# A nanobody against the helical face of a hemerythrin

This site on a Burkholderiales hemerythrin poses a problem of mixed chemistry. A helix studded with glutamates runs beside a patch of leucines and aromatic rings, so a binder must cover nonpolar surface without leaving nearby carboxylates buried and unpaired. All structures and effects on binding described here are computed estimates, and none has been tested by experiment.

The target sequence, possibly one domain of the protein, is: MPNRAAWEPDHQVGHTTIDTQHQGLLDQCNVLADLCAADDGAHWHPSFDAAFERLKALAREHFETEATLLAGDAQRLEDHRSECEEFDYLVGEIVTADNFSRLELQRFLTLWCVGHVAGSAPGWRAWLASGNAPA

The starting nanobody is: QVQLQESGGGLVQAGGSLRLSCAASGIILKKATTAWYRQTPGKQRERIAIILRRGPADYVDSVKGRFTISRDDAKNTMYLQMNSLIPEDTAVYYCNLFEREDKSSEKFWGRGTQVTVSS

Computed backbone of the complex, before any changes:
């Protein structure tokens, strides 16, 4: 069974770009889930791989957005970069494993993205409430 | 300095259980993604269980339902509970944590512990 992501009210941080990108990441995880659910044969592999490349591109764009917003806080920026490099490393291990499975990749991506969205939301709300939001 | 110390390996009959421990010093496990790997001779290390820094835990299909990774934050120790062991689980098991330092998490490996499952 693939993992599906649900948008929850407390995922929202109140910053239009962050909220849109977070929703886009979860939506793309669900595109991958749909592809796993719709076909158990080799023909879906090219569509899955293209959707996976799109998810990586969305994540990269989103990580750069977050880094830009954190530019004035060296510790938060370093923690952010550590999380982003971890994502790349873990995904790389999955796709190069001798037992690689697109279903396992999809399940991991959904878990990671929901964890990122839900886990970062309180910190972003506090950051924005303290007057750090861009004008 | 980060140090990882593994224990709990050994010889066990098929169908048996073992619990591996990985005690950490010099780093707080709660702030890091942590994982268990295993390696048989001539094969690359395989990540079999992971606790993401933002949770939750995840497993490869070959161990899902049989193995449980956990962490005791007060003791700064990670565990791998291994149930329903089969001979194919025979390997050296390593704990690892992911920390950004020169873009490599491999600097923070345990020394490994042998698990041997006899039929």
């Amino acid at each position: 069974m693939p993992n599906r992501a649900a948008w929850e009210p407390d995922h929202q941080v109140g910053h239009t770009t962050i909220d849109t990108q977070h929703q886009g990441l979860l939506d793309q995880c669900n595109v991958l889930a749909d592809l796993c659910a719709a076909d158990d044969g080799a023909h879906w592999h090219p569509s899955f791989d293209a959707a996976f490349e799109r998810l990586k591109a969305l994540a990269r764009e989103h990580f750069e957005t977050e880094a830009t917003l954190l530019a004035g806080d060296a510790q938060r920026l370093e923690d952010h970069r550590s999380e982003c490099e971890e994502f790349d490393y873990l995904v790389g291990e999955i796709v190069t494993a001798d037992n690689f499975s697109r279903l396992e990749l999809q399940r991991f991506l959904t878990l990671w993205c929901v964890g990122h969205v839900a886990g970062s939301a309180p910190g972003w709300r506090a950051w924005l409430a303290s007057g750090n939001a861009p004008a | 300095q980060v140090q990882l110390q593994e224990s709990g390996g050994g010889l066990v009959q098929a169908g048996g259980s073992l619990r591996l421990s990985c005690a950490a010093s010099g780093i707080i496990l709660k702030k890091a993604t942590t994982a268990w790997y295993r390696q048989t001779p001539g094969k690359q290390r395989e990540r079999i269980a992971i606790i993401l820094r933002r949770g939750p835990a995840d497993y490869v299909d070959s161990v899902k339902g049989r193995f449980t990774i956990s962490r005791d934050d007060a003791k700064n120790t990670m565990y791998l509970q291994m149930n329903s062991l089969i001979p194919e689980d025979t390997a050296v098991y390593y704990c690892n944590l992911f920390e950004r330092e020169d873009k490599s998490s491999e600097k923070f490996w345990g020394r490994g512990t042998q698990v041997t499952v006899s039929s």

Numbering is sequential along each chain and follows no antibody scheme. Each mutant is built on, and compared with, the best design so far, called the reference.

## CDR2, CDR3 and the acidic helix

R54H scores about level with the starting design, which remains the reference. The binder's Arg54, in CDR2, forms a salt bridge with the target's Glu83 and hydrogen-bonds to the backbone of Gly119. Histidine gives up both but hydrogen-bonds to Glu83 and lies against Gly115, His116 and Gly119, suggesting that a full positive charge is optional here.

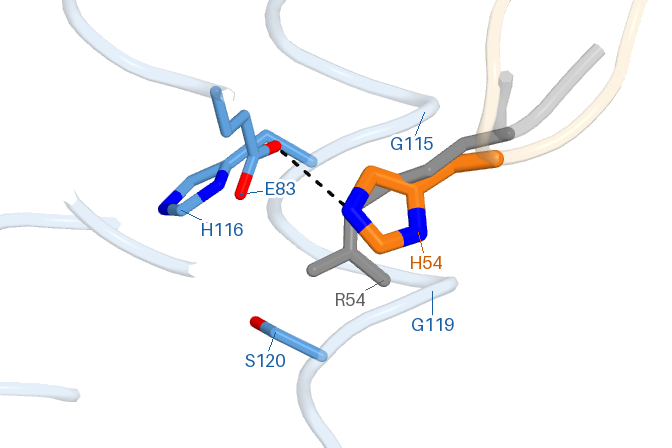
R54H beside the target's Glu83, His116 and Gly119, with the old side chain gray, the new one orange and target residues blue. The close-ups each come from a single predicted structure, whose polar contacts are dashed; the text goes by what most predictions agree on, which may be fewer bonds.

Together, L52I, R53S and R100M score far below the reference. The binder's Leu52 had rested on the target's Phe108 and Trp112, while Arg53 paired with Glu86 and Arg100, in CDR3, with Glu78 and Glu85. The mutant cannot be placed reliably, so lost charge pairing is only a possible cause.

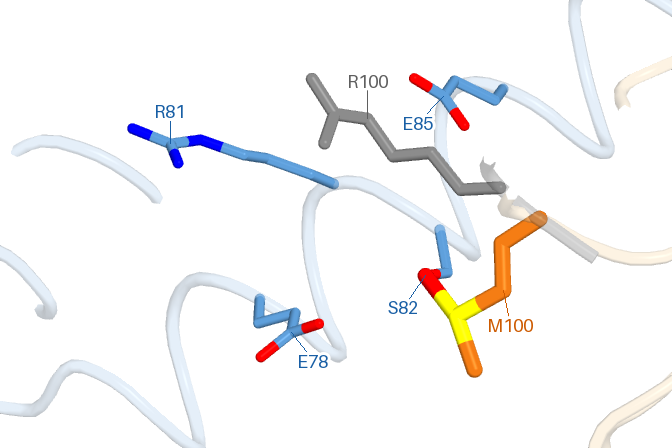
R100M with the target's Glu78, Arg81, Ser82 and Glu85.

The mutant carrying R54N, F98N and R100W also comes out far behind in the prediction, again without a dependable binding mode. It removes arginines that paired with target glutamates, along with the binder's Phe98 ring, which lay against the target's Tyr89. Their separate costs are unknown.

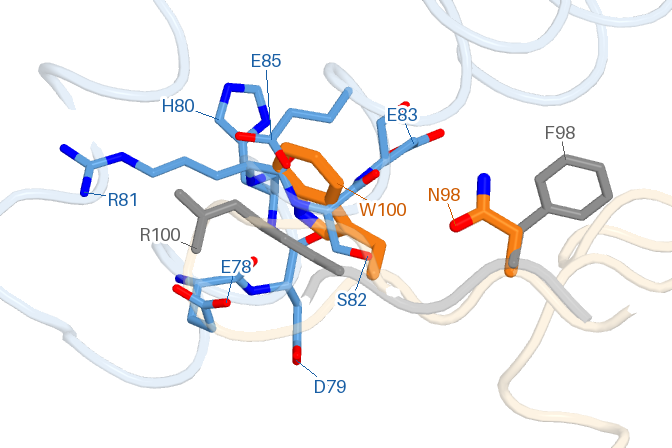
R100W and F98N laid onto the earlier design's pose, near target residues Glu78 to Glu83 and Glu85.

With R54P, G55E and S105T, the design scores below the reference. Neither Pro54 nor Glu55 holds a lasting contact, so CDR2 lets go of the target's Glu83 and Gly119. A new hydrogen bond from the binder's Thr105 to the target's Ser82 backbone apparently cannot compensate.

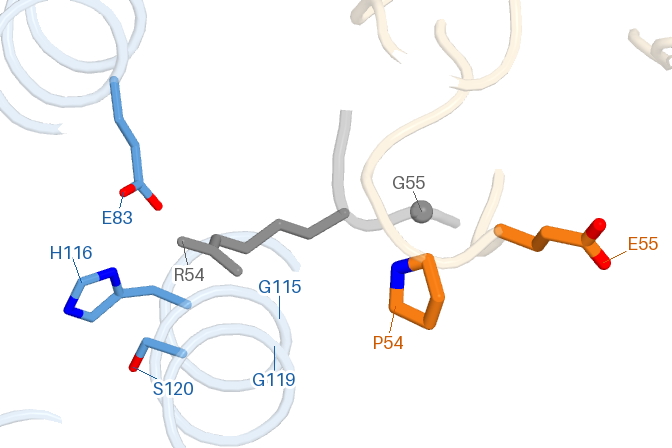
R54P and G55E near the target's Glu83, Gly115 and Gly119.

## Around the target's Glu86 and Leu111

T33A, G55A and D58E come out behind in the prediction. In CDR1, alanine loses the hydroxyl of Thr33 and hydrogen-bonds to the target's Glu86 through its backbone instead. The binder's Ala55 gains contact with the target's Leu111, while Glu58, like the aspartate before it, leaves an acidic side chain against that leucine.

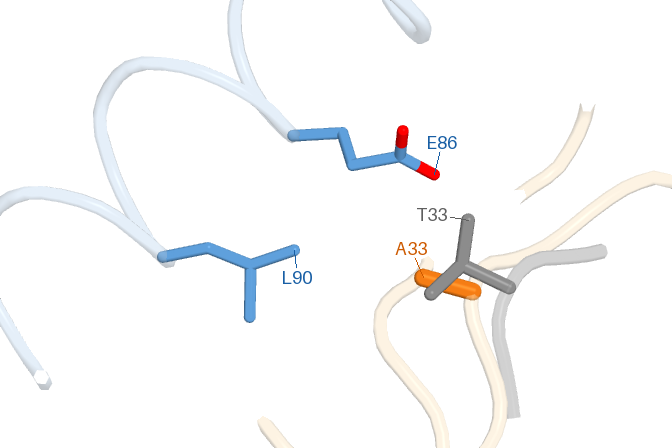
T33A with the target's Glu86 and Leu90.

Combining R53N, P56R and F98H gives a mutant that scores below the reference. Asn53 turns to the target's Glu83 and Trp112, Arg56 meets Gly115 where proline met Leu111, and His98 stays on Tyr89. The nanobody shifts, breaking the hydrogen bonds from its Thr33 to Glu86 and from its framework Tyr37 to Glu93, which may explain the drop.

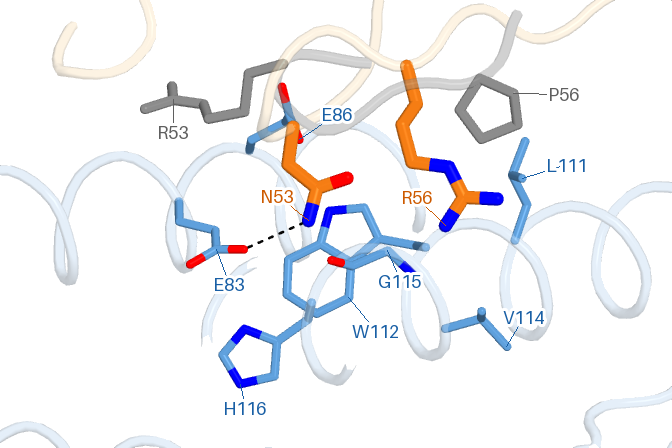
R53N and P56R among the target's Glu83, Glu86, Leu111, Trp112 and Gly115.

T33V, R100F and S105Q likewise finish behind. Valine still touches the target's Glu86 but has no hydroxyl to offer it. Phe100 exchanges the arginine's salt bridges for contact with Glu85, Glu86 and Tyr89, and Gln105 only grazes Tyr89. The binder's Tyr37 also loses Glu93, so several polar links go at once.

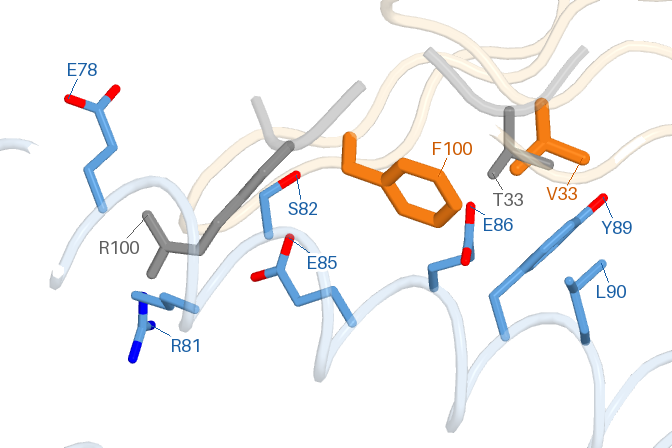
R100F and T33V along the target's Glu78, Glu85, Glu86 and Tyr89.

D58A alone scores above the reference and replaces it. The binder's Asp58 had pressed against the target's Leu111, which alanine only brushes. The likely benefit is that a carboxylate no longer has to shed water beside a nonpolar residue. The gain comes even though the binder's Arg53 trades its salt bridge with Glu86 for close contact and a backbone hydrogen bond.

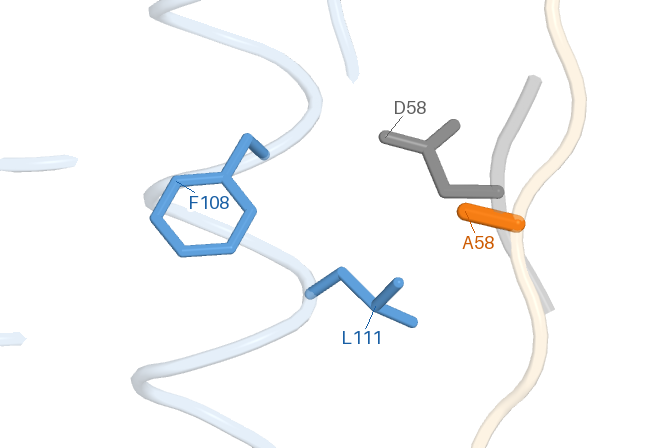
D58A beside the target's Phe108 and Leu111.

## The Trp112 patch and the Ser82 surface

Added to this, L52M, R100F and K103G come out ahead in the prediction, and all are carried forward. The binder's Leu52 had touched the target's Glu86, Leu111 and Trp112; flexible Met52 lies wholly among nonpolar partners, Phe108, Leu111 and Trp112. Phe100 covers Arg81, Ser82 and Glu85 and hydrogen-bonds to Ser82 through its backbone, giving up salt bridges but also ending a like-charge approach to Arg81. Gly103 just reaches Glu78. R100F has now appeared in both a losing and a winning mutant, so it cannot be credited alone.

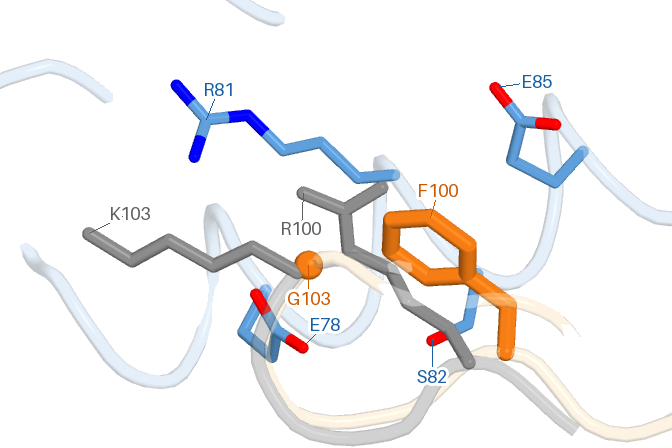
R100F and K103G near the target's Glu78, Arg81, Ser82 and Glu85.

R53L, F98W and F100I score far below this new reference. Leu53 keeps the arginine's contacts, Trp98 adds the target's Glu86, and Ile100 loses Arg81. The binder's Thr33 and Ile50 slip off Leu90 and Phe108, respectively, but these modest changes do not readily explain so large a fall.

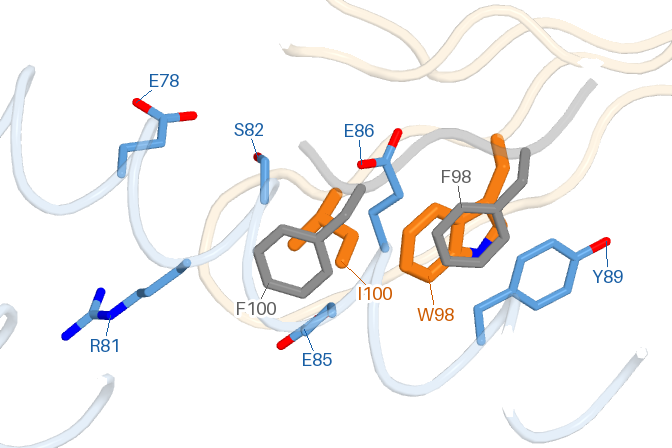
F100I and F98W with the target's Arg81, Ser82, Glu85, Glu86 and Tyr89.

For T33S, N96S and F100L, the prediction is essentially a tie, and the reference stands. Ser33 moves from the target's Glu86 and Leu90 to Tyr89, Ser96 drops the asparagine's hydrogen bond to Tyr89, and Leu100 keeps the backbone bond to Ser82. New links from the binder's Lys107 to Tyr89 and Glu93 may offset the losses.

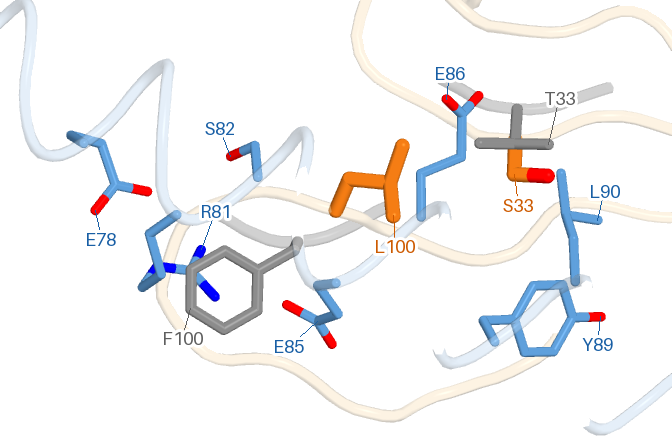
F100L and T33S near the target's Ser82, Glu85, Glu86, Tyr89 and Leu90.

T33I, I50V and F100V leave the design far behind, with no trustworthy model of the complex. The substitutions remove the hydroxyl that bonded to the target's Glu86, shorten the side chain touching Leu90 and Phe108, and take away the ring over Ser82. Any of these could contribute.

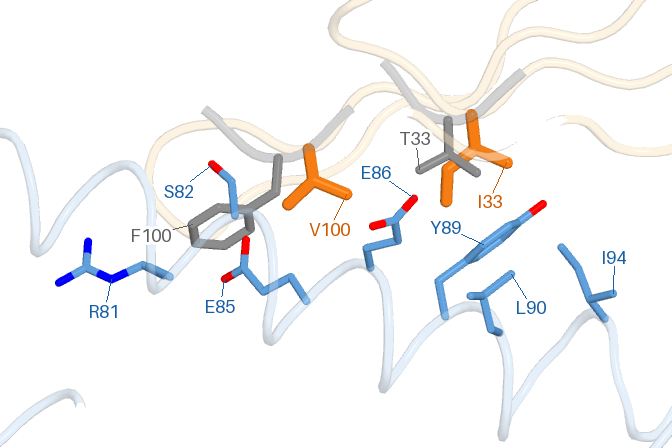
F100V and T33I with the target's Ser82, Glu85, Glu86 and Leu90.

On its own, M52F scores below the reference. The ring retains the target's Leu111 and Trp112 but leaves Phe108 for Glu86 and Leu90, while the binder's Thr33 and Ile50 both lose Leu90. A rigid ring seems to crowd its neighbors where methionine fits among them.

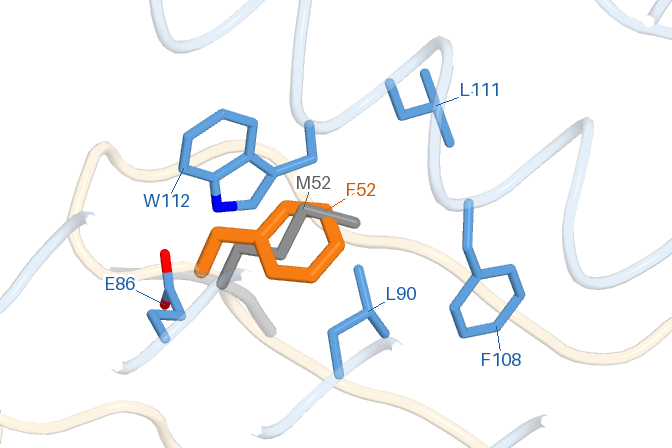
M52F among the target's Glu86, Leu90, Phe108, Leu111 and Trp112.

## Glu83, Glu85 and Tyr89 of the target

A mutant with I50V, R54Y and F98L comes out far behind in the prediction. Val50 no longer reaches the target's Phe108, and Leu98 keeps Tyr89 but loses Glu85. Tyr54 spreads over the surface around His116, yet supplies neither the salt bridge to Glu83 nor the hydrogen bond that histidine made there.

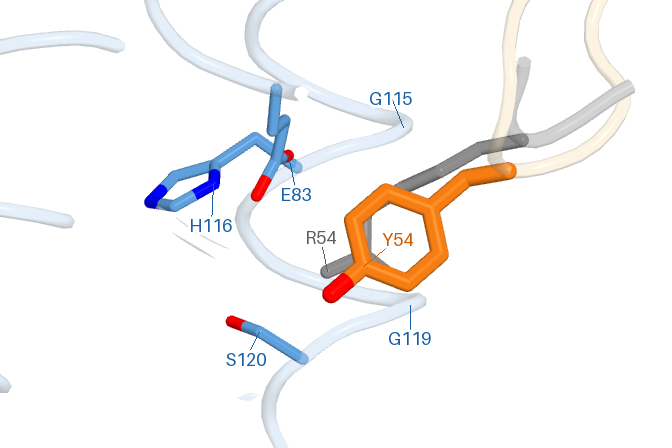
R54Y with the target's Glu83, Gly115, His116, Gly119 and Ser120.

M52H, F98L and G103Y also score far below the reference, and the complex is too uncertain for contacts to be read. Plausibly, polar histidine suits the target's Phe108, Leu111 and Trp112 poorly, though the smaller residue facing Tyr89 or the bulk added near Glu78 could matter too.

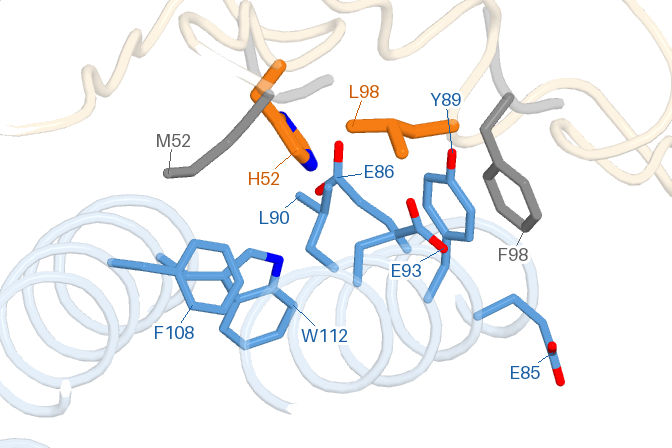
M52H and F98L laid onto the earlier design's pose, near the target's Tyr89, Phe108 and Trp112.

R53S, F98D and F100Q put the design far behind. Ser53 hydrogen-bonds to the target's Glu86 and Asp98 to Tyr89, but this new binder carboxylate sits near Glu93, where repulsion is expected. Gln100 abandons Ser82 for Tyr89, the nanobody moves, and its Tyr37 loses the bond to Glu93.

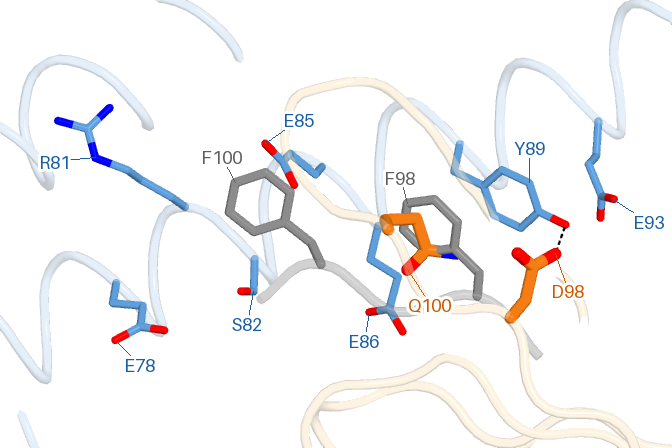
F100Q and F98D near the target's Ser82, Glu85, Tyr89 and Glu93.

The combination of T33V, R54Y and F98V scores far below the reference. Val33 and Tyr54 keep touching the target's Glu86 and Glu83, respectively, without the former polar bonds, and Val98 reaches only Tyr89. The binder's Ile50 also comes away from Leu90 and Phe108, so polar and nonpolar contacts both suffer.

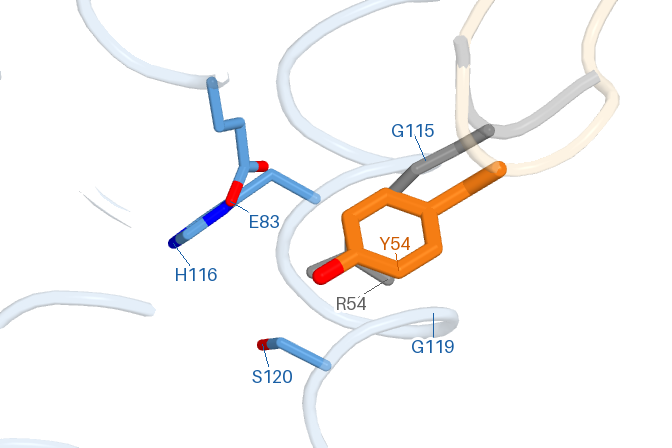
R54Y beside the target's Glu83, His116 and Gly119.

P56A, E99R and S105R come out ahead in the prediction and are kept. The binder's Arg105 forms a salt bridge with the target's Glu85, where serine had no stable partner, and its Lys107 now pairs with Glu93. Ala56, like proline, makes only glancing contact. Arg99 has no persistent partner, though reversing its charge may help near an acidic surface. The shares cannot be separated.

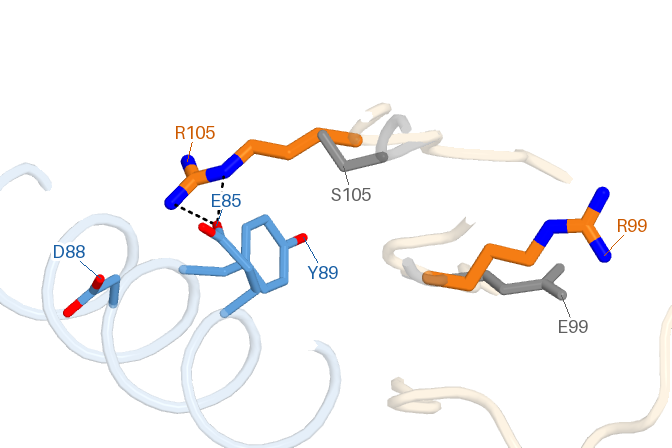
S105R and E99R near the target's Glu85, Asp88 and Tyr89.

## What the target asks of a binder

That last mutant is the best design, scoring far above the start with a confidently modeled interface. It carries L52M, P56A, D58A, E99R, R100F, K103G and S105R.

Its sequence is: QVQLQESGGGLVQAGGSLRLSCAASGIILKKATTAWYRQTPGKQRERIAIIMRRGAAAYVDSVKGRFTISRDDAKNTMYLQMNSLIPEDTAVYYCNLFRFEDGSREKFWGRGTQVTVSS

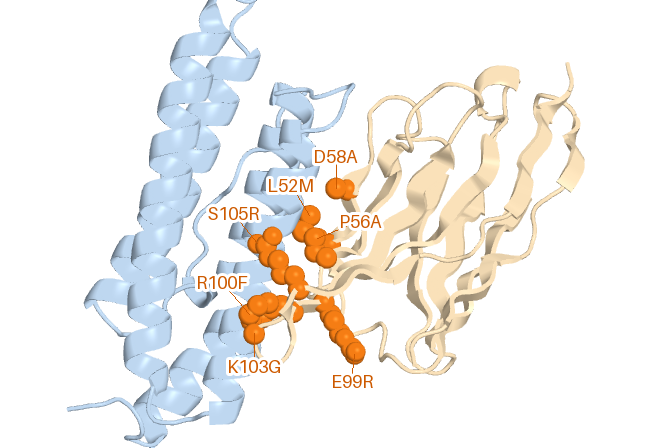
The final complex, with the target pale blue, the binder pale orange and side chains that differ from the start as orange spheres.

Over the target's Leu90, Phe108, Leu111 and Trp112, the predictions favor fitted nonpolar side chains: isoleucine at binder position 50, methionine rather than phenylalanine at 52, and alanine rather than aspartate at 58. Along the glutamates, they favor hydrogen-bond donors and positive charges: arginine or histidine at 54 for Glu83, Arg105 for Glu85, Thr33 for Glu86, and Tyr37 and Lys107 for Glu93. The binder's Phe98 covers Tyr89, and position 100 accepts phenylalanine or, apparently, leucine, with its backbone bonded to Ser82.

The predictions argue against acidic side chains near the target's Leu111 or Glu93, and against trading the polar bond to Glu83 for bulk alone. Every mutant that replaces the binder's Ile50, Arg53 or Phe98 scores below its reference, but each carries other substitutions, so the case for keeping those residues is suggestive rather than settled.